# Designing a nanobody against a Flavobacterium L7/L12 domain protein

The target was a ribosomal protein L7/L12 C-terminal domain-containing protein from Flavobacterium, possibly a single domain of it.

Target sequence: MANQIKDPIQLQVKQKEMVKIIFDGWEVGMKKIPFVKLLNERASLSLTDAKKLKDRLVDDNEIVEIKVINENLAKEILKEAQKLKVKGKILFD

Starting nanobody: QLQLVESGGGLVQAGGSMRLSCAASRNISSDSVGWHRQAPGKQRELVAKISPVVIIYADSVKGRFTISRDNTKNTVYLQMNSLKVEDTAVYYCAATPKSGDKEYWGQGTQVTVSS

The predicted pose of the binder on its target:
């Protein structure tokens, strides 16, 4: 019974509609500049933030998560990233 | 022009919670808005960012901090739970229009986490 109704309607809407993309690697030949542009254009991140996210993935070998407002957009972003040789998956749970 | 005013900072014990607010002088529903922090002697770092379509967190705050936006109040929030002494910093709100031609910053609000 912990967390009995804090904001049940808002929580349900946000959680049901947001989808996580996990970027967990890259392959030799990854197109770095196009990946930054993809994040800028499709994820609406500033170029500075998109570049920092790319650096975390590539230079620091971090697993990078982004939460996306809906599944269709998440699928589109992931598909384009994979064409650029970025590894990743969508988490449904 | 865009003016940002942070509020909600202060002193809190480790393990506690605090909510920061960033009030904007205009509608920011299309902007990329986020929180950065700077501890003494360290470089400013991104904490959380919200765009119209995505949310990003720094690894050090995942699971503990939540960013959200209320477009009817032109305000972005940072809910900080399970606070640690390492979270002590000045927290700055920053916003960038999607075109990315200028980044706007607030004056910052001090957050101090004591043991």
């Amino acid at each position: 019974m912990a967390n009995q109704i804090k904001d049940p309607i808002q929580l349900q809407v946000k959680q049901k509609e947001m989808v996580k993309i996990i970027f967990d690697g890259w392959e030799v030949g990854m197109k770095k500049i196009p990946f930054v542009k993809l994040l800028n254009e499709r994820a609406s991140l500033s170029l500075t933030d998109a570049k920092k996210l790319k650096d975390r993935l590539v230079d620091d070998n971090e697993i990078v998560e982004i939460k996306v407002i809906n599944e269709n957009l998440a699928k589109e972003i992931l598909k384009e990233a994979q064409k650029l040789k970025v590894k990743g998956k969508i988490l449904f749970d | 022009q865009l003016q940002l005013v942070e509020s909600g900072g202060g002193l809190v014990q480790a393990g506690g919670s605090m909510r920061l607010s960033c009030a904007a002088s205009r509608n920011i529903s299309s902007d990329s808005v986020g929180w950065h922090r700077q501890a003494p002697g360290k470089q400013r770092e991104l904490v959380a960012k919200i765009s119209p379509v995505v949310i990003i967190y720094a690894d050090s705050v995942k699971g503990r901090f939540t960013i959200s936006r209320d477009n009817t109040k032109n305000t972005v929030y940072l809910q900080m739970n399970s606070l640690k002494v390492e979270d002590t910093a000045v927290y700055y709100c920053a916003a960038t229009p999607k075109s990315g031609d200028k980044e706007y910053w607030g004056q910052g609000t001090q957050v101090t986490v004591s043991s």

Residues are numbered sequentially along each chain, not by an antibody scheme. All structures and binding outcomes described here were computed, not measured.

The site centred on the target's loop from Ser44 to Ser46, its flanking helices, and the strand from Glu65 to Val68. The nanobody engaged it mainly through CDR2. There, Val53 and Ile55 made backbone hydrogen bonds with target Ile69 and Lys67, while Val53, Val54 and Ile56 covered a hydrophobic patch that included target Ala43, Leu45, Val68 and Leu73. Nanobody Lys49 and Asp59 formed salt bridges with target Asp49 and Arg56, respectively.

## 1. Pro52Val and Val53Tyr

The first candidate combined Pro52Val and Val53Tyr in CDR2 and scored below the starting design. Pro52 had rested on target Ser44, and Val53 on target Ala43, Ile69 and Leu73. The candidate could not be placed reliably on the target. Tyrosine may have been too bulky, or losing proline may have loosened the loop. Neither mutation was kept.

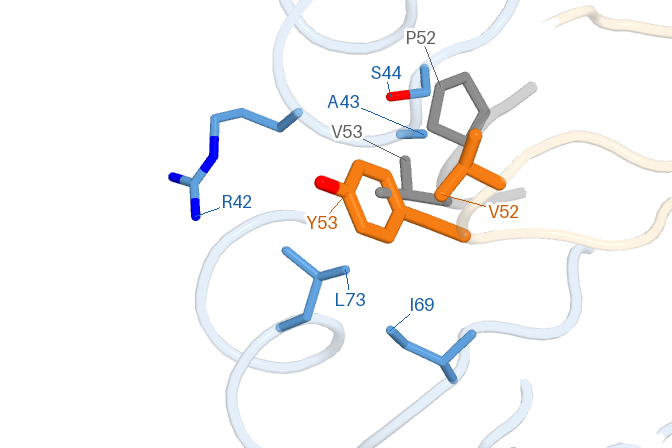
Pro52Val and Val53Tyr near target Ala43, Ser44, Ile69 and Leu73, with old side chains gray, new ones orange and target residues blue. Dashes in these pictures mark polar contacts in a single prediction; the text follows the consensus of the predictions, so the two can differ.

## 2. Ser32Asp and Pro97Asp

With Ser32Asp in CDR1 and Pro97Asp in CDR3, predicted affinity was far lower. Ser32 had grazed target Ser44, Ser46 and Asp49, whereas Pro97 had no consistent partner. No dependable complex emerged. Repulsion between the new Asp32 and target Asp49 is plausible, though the lost proline may also have mattered.

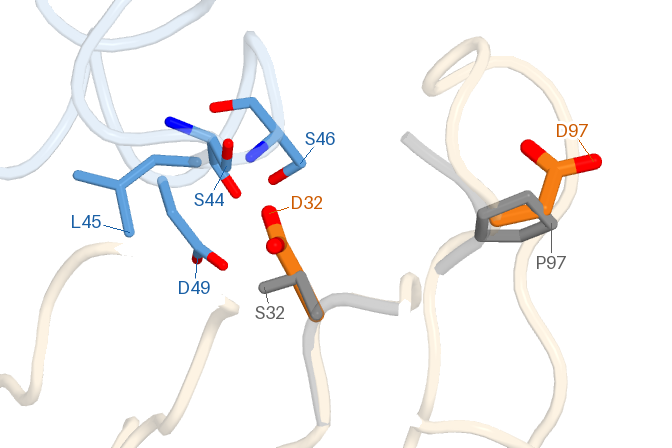
Ser32Asp and Pro97Asp, overlaid on the earlier pose, with target Ser44, Ser46 and Asp49.

## 3. Lys98Pro

The CDR3 mutation Lys98Pro was predicted to bind worse. The lysine had only brushed target Asn40 and Ser44, yet the binding mode became uncertain without it. Such light contacts explain little, although proline may have restricted the loop's backbone.

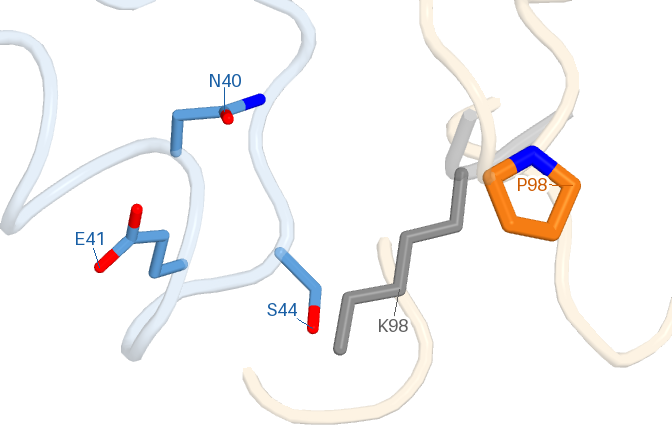
Lys98Pro beside target Asn40, Glu41 and Ser44.

## 4. Lys49Tyr and Val54Tyr

Pairing Lys49Tyr with Val54Tyr in CDR2 gave a candidate that scored far below the starting design. Lys49 had formed the salt bridge to target Asp49, and Val54 had nestled among target Ala43, Leu45 and Val68. Tyrosine lacks the charge of lysine and is much larger than valine, so either mutation could explain why no convincing pose was found.

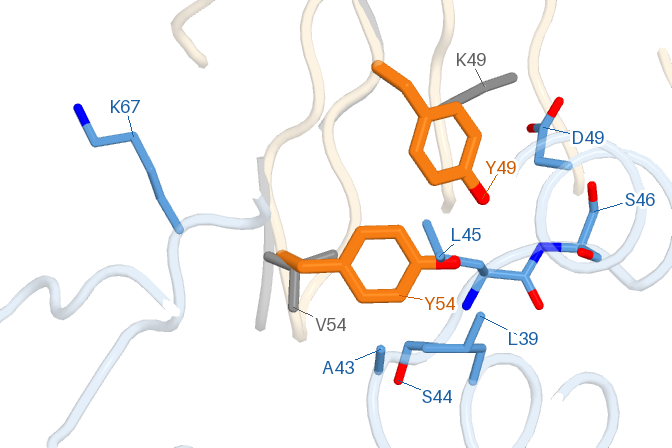
Lys49Tyr and Val54Tyr, overlaid on the earlier pose, with target Ala43, Leu45 and Asp49.

## 5. Val53Met and Thr96Gln

Val53Met in CDR2 and Thr96Gln in CDR3 together made predicted affinity much lower. Val53 had sat on the hydrophobic patch, and Thr96 against target Ser46. Both mutations replaced a compact, branched side chain with a longer, flexible one. These may have fitted poorly, but the modelled complex was too uncertain to tell.

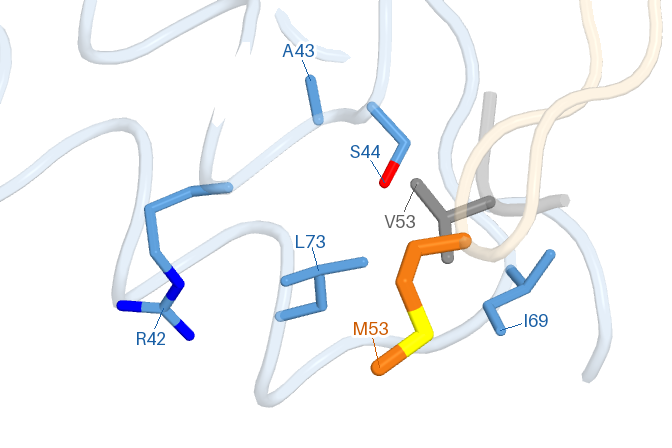
Val53Met beside target Ala43, Ile69 and Leu73.

## 6. Ser51Thr and Lys98Leu

The candidate carrying Ser51Thr in CDR2 and Lys98Leu in CDR3 scored about level with the starting design. Thr51 preserved serine's hydrogen bond to the backbone of target Ala43 and its contact with Ser44 and, being a methyl group larger, also reached target Leu45. Meanwhile, nanobody Ile56 lost its contact with that leucine, and Leu98 found no lasting partner. Gains and losses may have cancelled, and the starting design was retained.

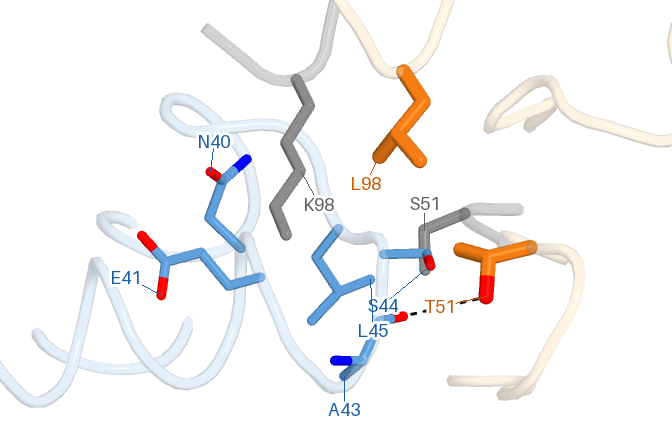
Ser51Thr and Lys98Leu with target Asn40, Ala43, Ser44 and Leu45.

## 7. Ile55Thr and Lys98Asp

After Ile55Thr in CDR2 and Lys98Asp in CDR3, the nanobody was predicted to bind far worse. Ile55 had lain against target Met18, and threonine offers less hydrophobic surface there. Asp98 also reversed a charge near target Glu41. Either could have been costly, but the candidate's own contacts could not be established.

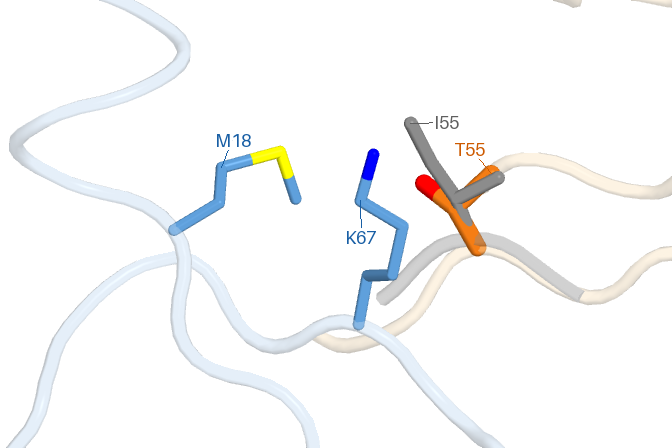
Ile55Thr, overlaid on the earlier pose, with target Met18 and Lys67.

## 8. Lys98Gln

On its own, Lys98Gln scored below the starting design. It removed a positive charge near target Asn40 and Ser44 and left the pose in doubt. Charge is an incomplete explanation, however, since uncharged leucine had been tolerated here alongside Ser51Thr.

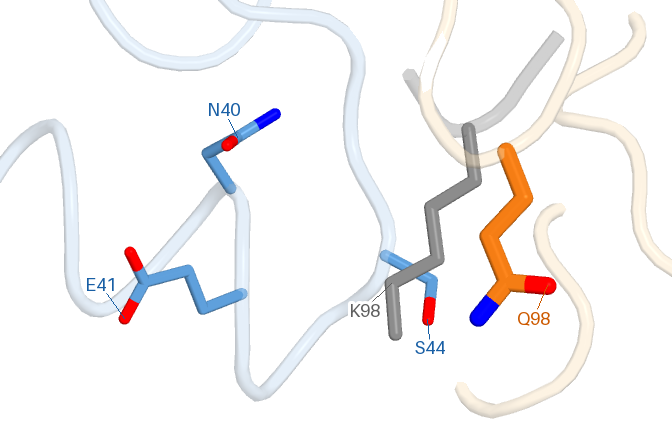
Lys98Gln near target Asn40, Glu41 and Ser44.

## 9. Thr96Ser

With Thr96Ser in CDR3, predicted affinity was higher, and this candidate became the best design so far. Threonine had pressed against target Ser46, whereas the smaller serine only skimmed Ser46 and Asp49. Elsewhere, nanobody Ile55 gained a contact with target Gln15. Removing a methyl group may have let the whole nanobody settle more comfortably.

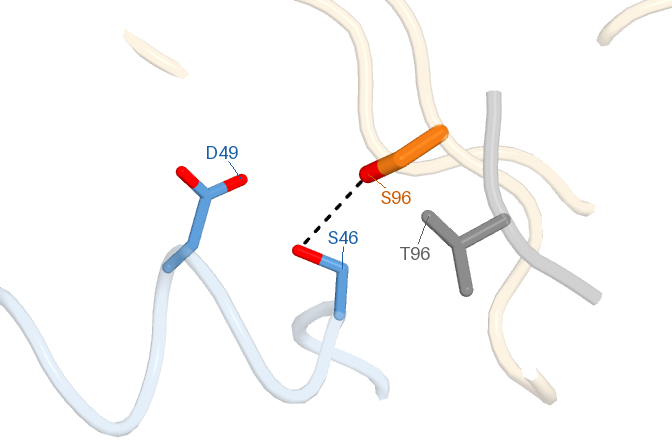
Thr96Ser beside target Ser46 and Asp49.

## 10. Ser51Asn

Ser51Asn, added to the Thr96Ser design, was predicted to bind far worse. The serine had hydrogen-bonded to the backbone of target Ala43, and its replacement gave no trustworthy pose. Asparagine is also polar, but its longer amide probably could not reproduce the bond that serine and threonine both made.

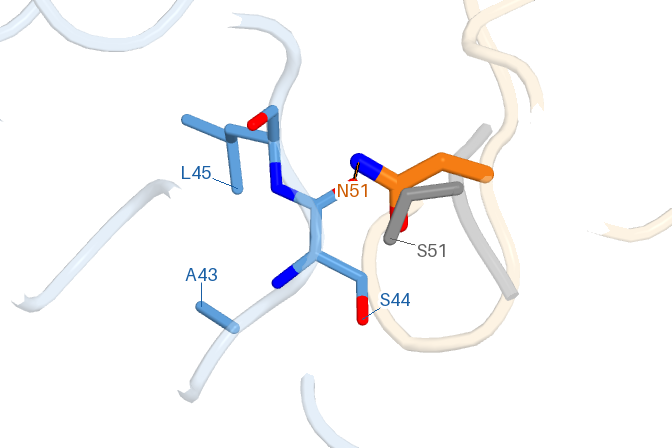
Ser51Asn next to target Ala43, Ser44 and Leu45.

## 11. Ser96Gln

The Ser96Gln candidate scored far below the best design so far. Ser96 had lightly touched target Ser46 and Asp49, while glutamine left the complex poorly defined. The order of preference, serine over threonine over glutamine, suggested that space here was limited.

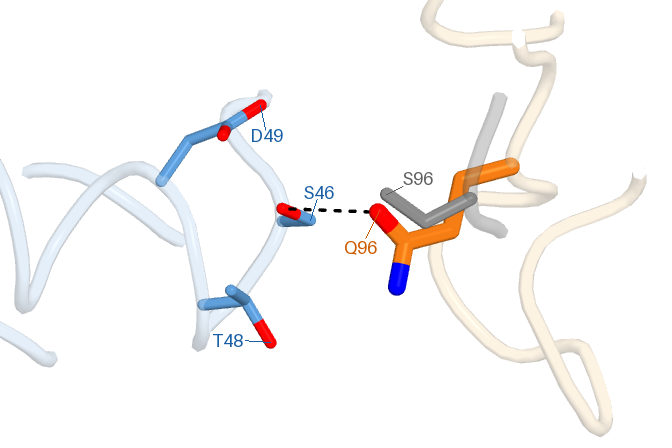
Ser96Gln with target Ser46, Thr48 and Asp49.

## 12. Ser32Lys and Val53Tyr

Combining Ser32Lys with Val53Tyr gave much lower predicted affinity. In the best design so far, Ser32 hydrogen-bonded to target Asp49. Lysine would complement that charge but may have been too long, and tyrosine may have crowded target Ile69 and Leu73. The pose was unreliable, and the two effects could not be separated.

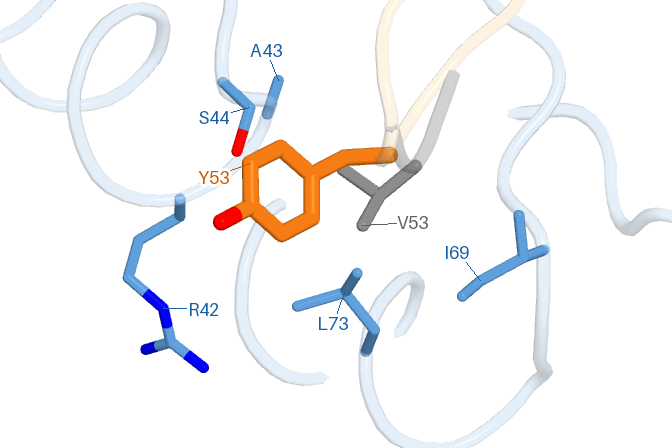
Val53Tyr, overlaid on the earlier pose, with target Ala43, Ile69 and Leu73.

## 13. Asp101Lys

The CDR3 charge reversal Asp101Lys left predicted affinity essentially unchanged and was not kept. Aspartate had made no persistent contact, and lysine only just reached target Thr48. Charge seemed to matter little at this edge of the interface.

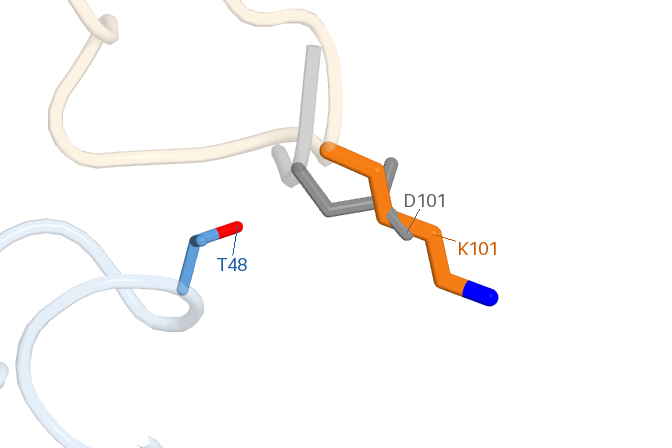
Asp101Lys near target Thr48.

## 14. Ser51Thr and Val53Leu

Together, Ser51Thr and Val53Leu in CDR2 scored far above the best design so far, and both were carried forward with Thr96Ser. Thr51 again kept the hydrogen bond to target Ala43 and added contact with Leu45. Leu53 retained the backbone bond to target Ile69 and the packing against Ala43, Ile69 and Leu73, while extending to Ser44.

Each mutation thus added a little nonpolar surface while preserving existing bonds. Ser51Thr had brought no net gain when paired with Lys98Leu, but neither it nor Val53Leu was tested alone, so the credit belongs to the pair.

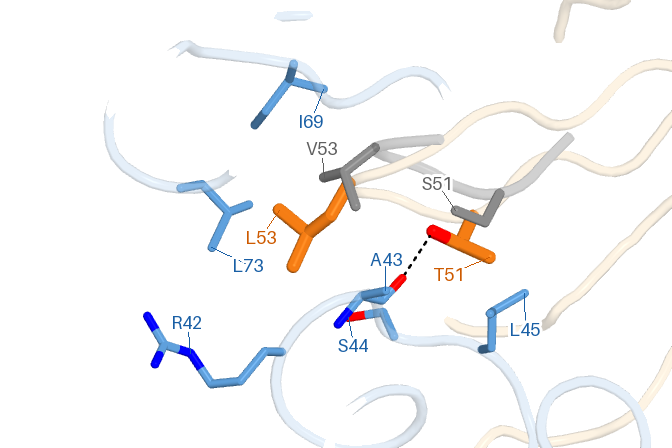
Ser51Thr and Val53Leu with target Ala43, Ser44, Leu45, Ile69 and Leu73.

## 15. Leu53Ser

With Leu53Ser, the new design was predicted to bind far worse. Serine kept the backbone bond to target Ile69, still touched Ala43, and even gained a hydrogen bond to Ser44. However, packing against target Ile69 and Leu73 disappeared, as did nanobody Lys98's packing against target Ser44. An extra hydrogen bond apparently could not replace hydrophobic coverage.

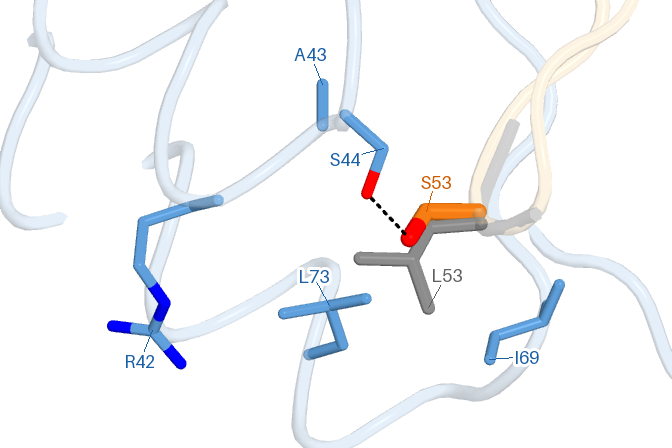
Leu53Ser beside target Ala43, Ser44, Ile69 and Leu73.

## 16. Ile55Glu and Pro97Asn

Ile55Glu in CDR2 with Pro97Asn in CDR3 scored below the best design so far. Glu55 held on to target Met18 and the Lys67 backbone but lost Gln15, and Asn97 gave up proline's faint contact with target Ser46. The nanobody shifted, breaking hydrogen bonds from its Ser32 to target Asp49 and from its Tyr57 and Ile67 to target Gln15. Either a charge at a packing position or a looser CDR3 could have caused the shift.

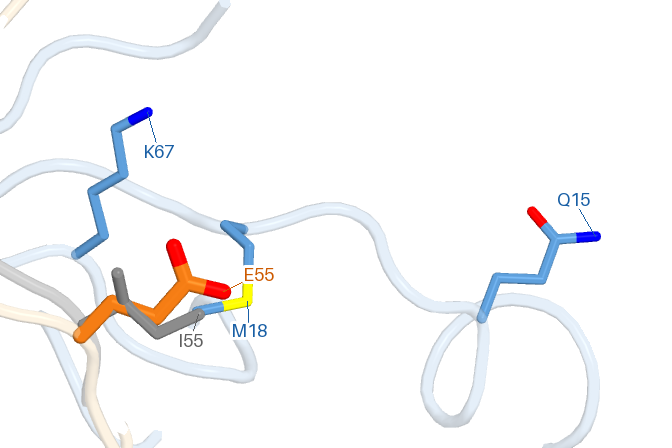
Ile55Glu with target Gln15, Met18 and Lys67.

## 17. Glu103Phe

The CDR3 mutation Glu103Phe sharply lowered predicted affinity. Glu103 had formed a salt bridge with target Lys52, despite lying near the negative Asp49. Phenylalanine instead leaned on target Thr48 and Asp49, and nanobody Tyr57 lost its hydrogen bond to target Gln15. The salt bridge was probably worth more than the new packing and the relief from repulsion.

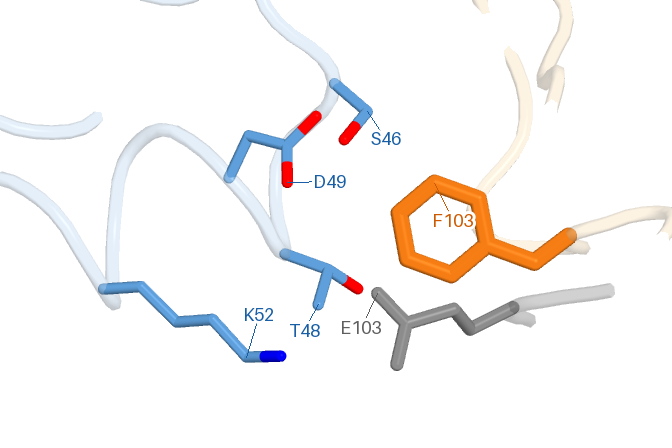
Glu103Phe near target Thr48, Asp49 and Lys52.

## 18. Pro52Thr

Pro52Thr in CDR2 scored on a par with the best design so far and was not adopted. Proline's packing against target Ser44 gave way to a hydrogen bond with the same residue, apparently an even exchange.

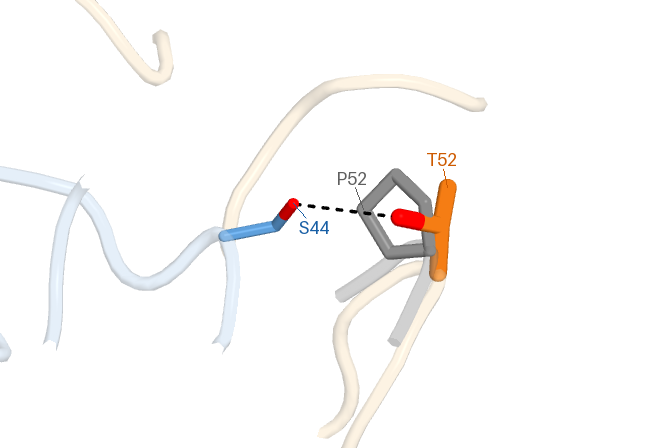
Pro52Thr next to target Ser44.

## 19. Val54Ile and Lys98Asp

The candidate with Val54Ile and Lys98Asp was predicted to bind much worse. Val54 had fitted against target Ala43, Leu45 and Val68, while Lys98 by now rested on target Ser44 and made a backbone hydrogen bond to Asn40. No well-defined complex resulted. Both candidates containing Asp98 fared badly, but that mutation was never isolated, and the larger isoleucine may also have contributed.

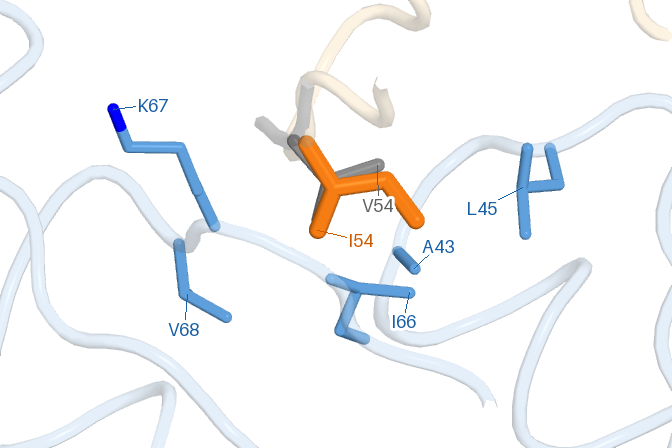
Val54Ile, overlaid on the earlier pose, with target Ala43, Leu45 and Val68.

## The final design

The best design overall was candidate 14, carrying Ser51Thr, Val53Leu and Thr96Ser. It was predicted to bind far better than the starting nanobody, with a confidently modelled interface.

Final sequence: QLQLVESGGGLVQAGGSMRLSCAASRNISSDSVGWHRQAPGKQRELVAKITPLVIIYADSVKGRFTISRDNTKNTVYLQMNSLKVEDTAVYYCAASPKSGDKEYWGQGTQVTVSS

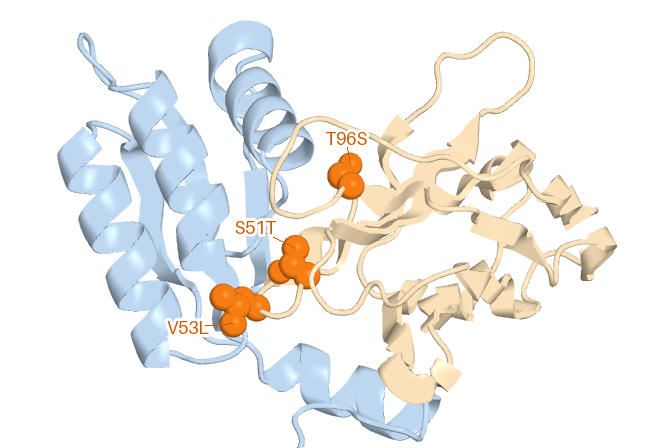
The final complex, with the target pale blue, the nanobody pale orange and the side chains that differ from the start as orange spheres.

## What this target wants from a binder

The predictions favored a CDR2 that bonds to the target backbone at Lys67 and Ile69 and covers the neighbouring surface with aliphatic side chains: Leu53, Val54, Ile55 and Ile56. Nanobody position 51 suited a small hydroxyl residue able to bond to target Ala43, and position 52 accepted proline or threonine.

Around this core, the favored design had small serines at nanobody positions 32 and 96, and salt bridges from its Lys49 and Glu103 to target Asp49 and Lys52. No candidate that replaced Lys98 scored higher. In the final model, nanobody Tyr57 and framework residues Thr66 to Ser68 also met the target helix bearing Leu11 and Gln15, and framework Lys62 paired with target Glu65, though none of these was mutated.

Single mutations argued against asparagine at nanobody position 51, serine at 53, glutamine at 96, proline or glutamine at 98, and phenylalanine at 103. Paired mutations cautioned, less conclusively, against tyrosine at 49, 53 or 54, methionine at 53, charge at 32, polar residues at 55 and aspartate at 98. Overall, the predictions favored adjustments of a single carbon that refined the fit while leaving the central hydrogen bonds intact.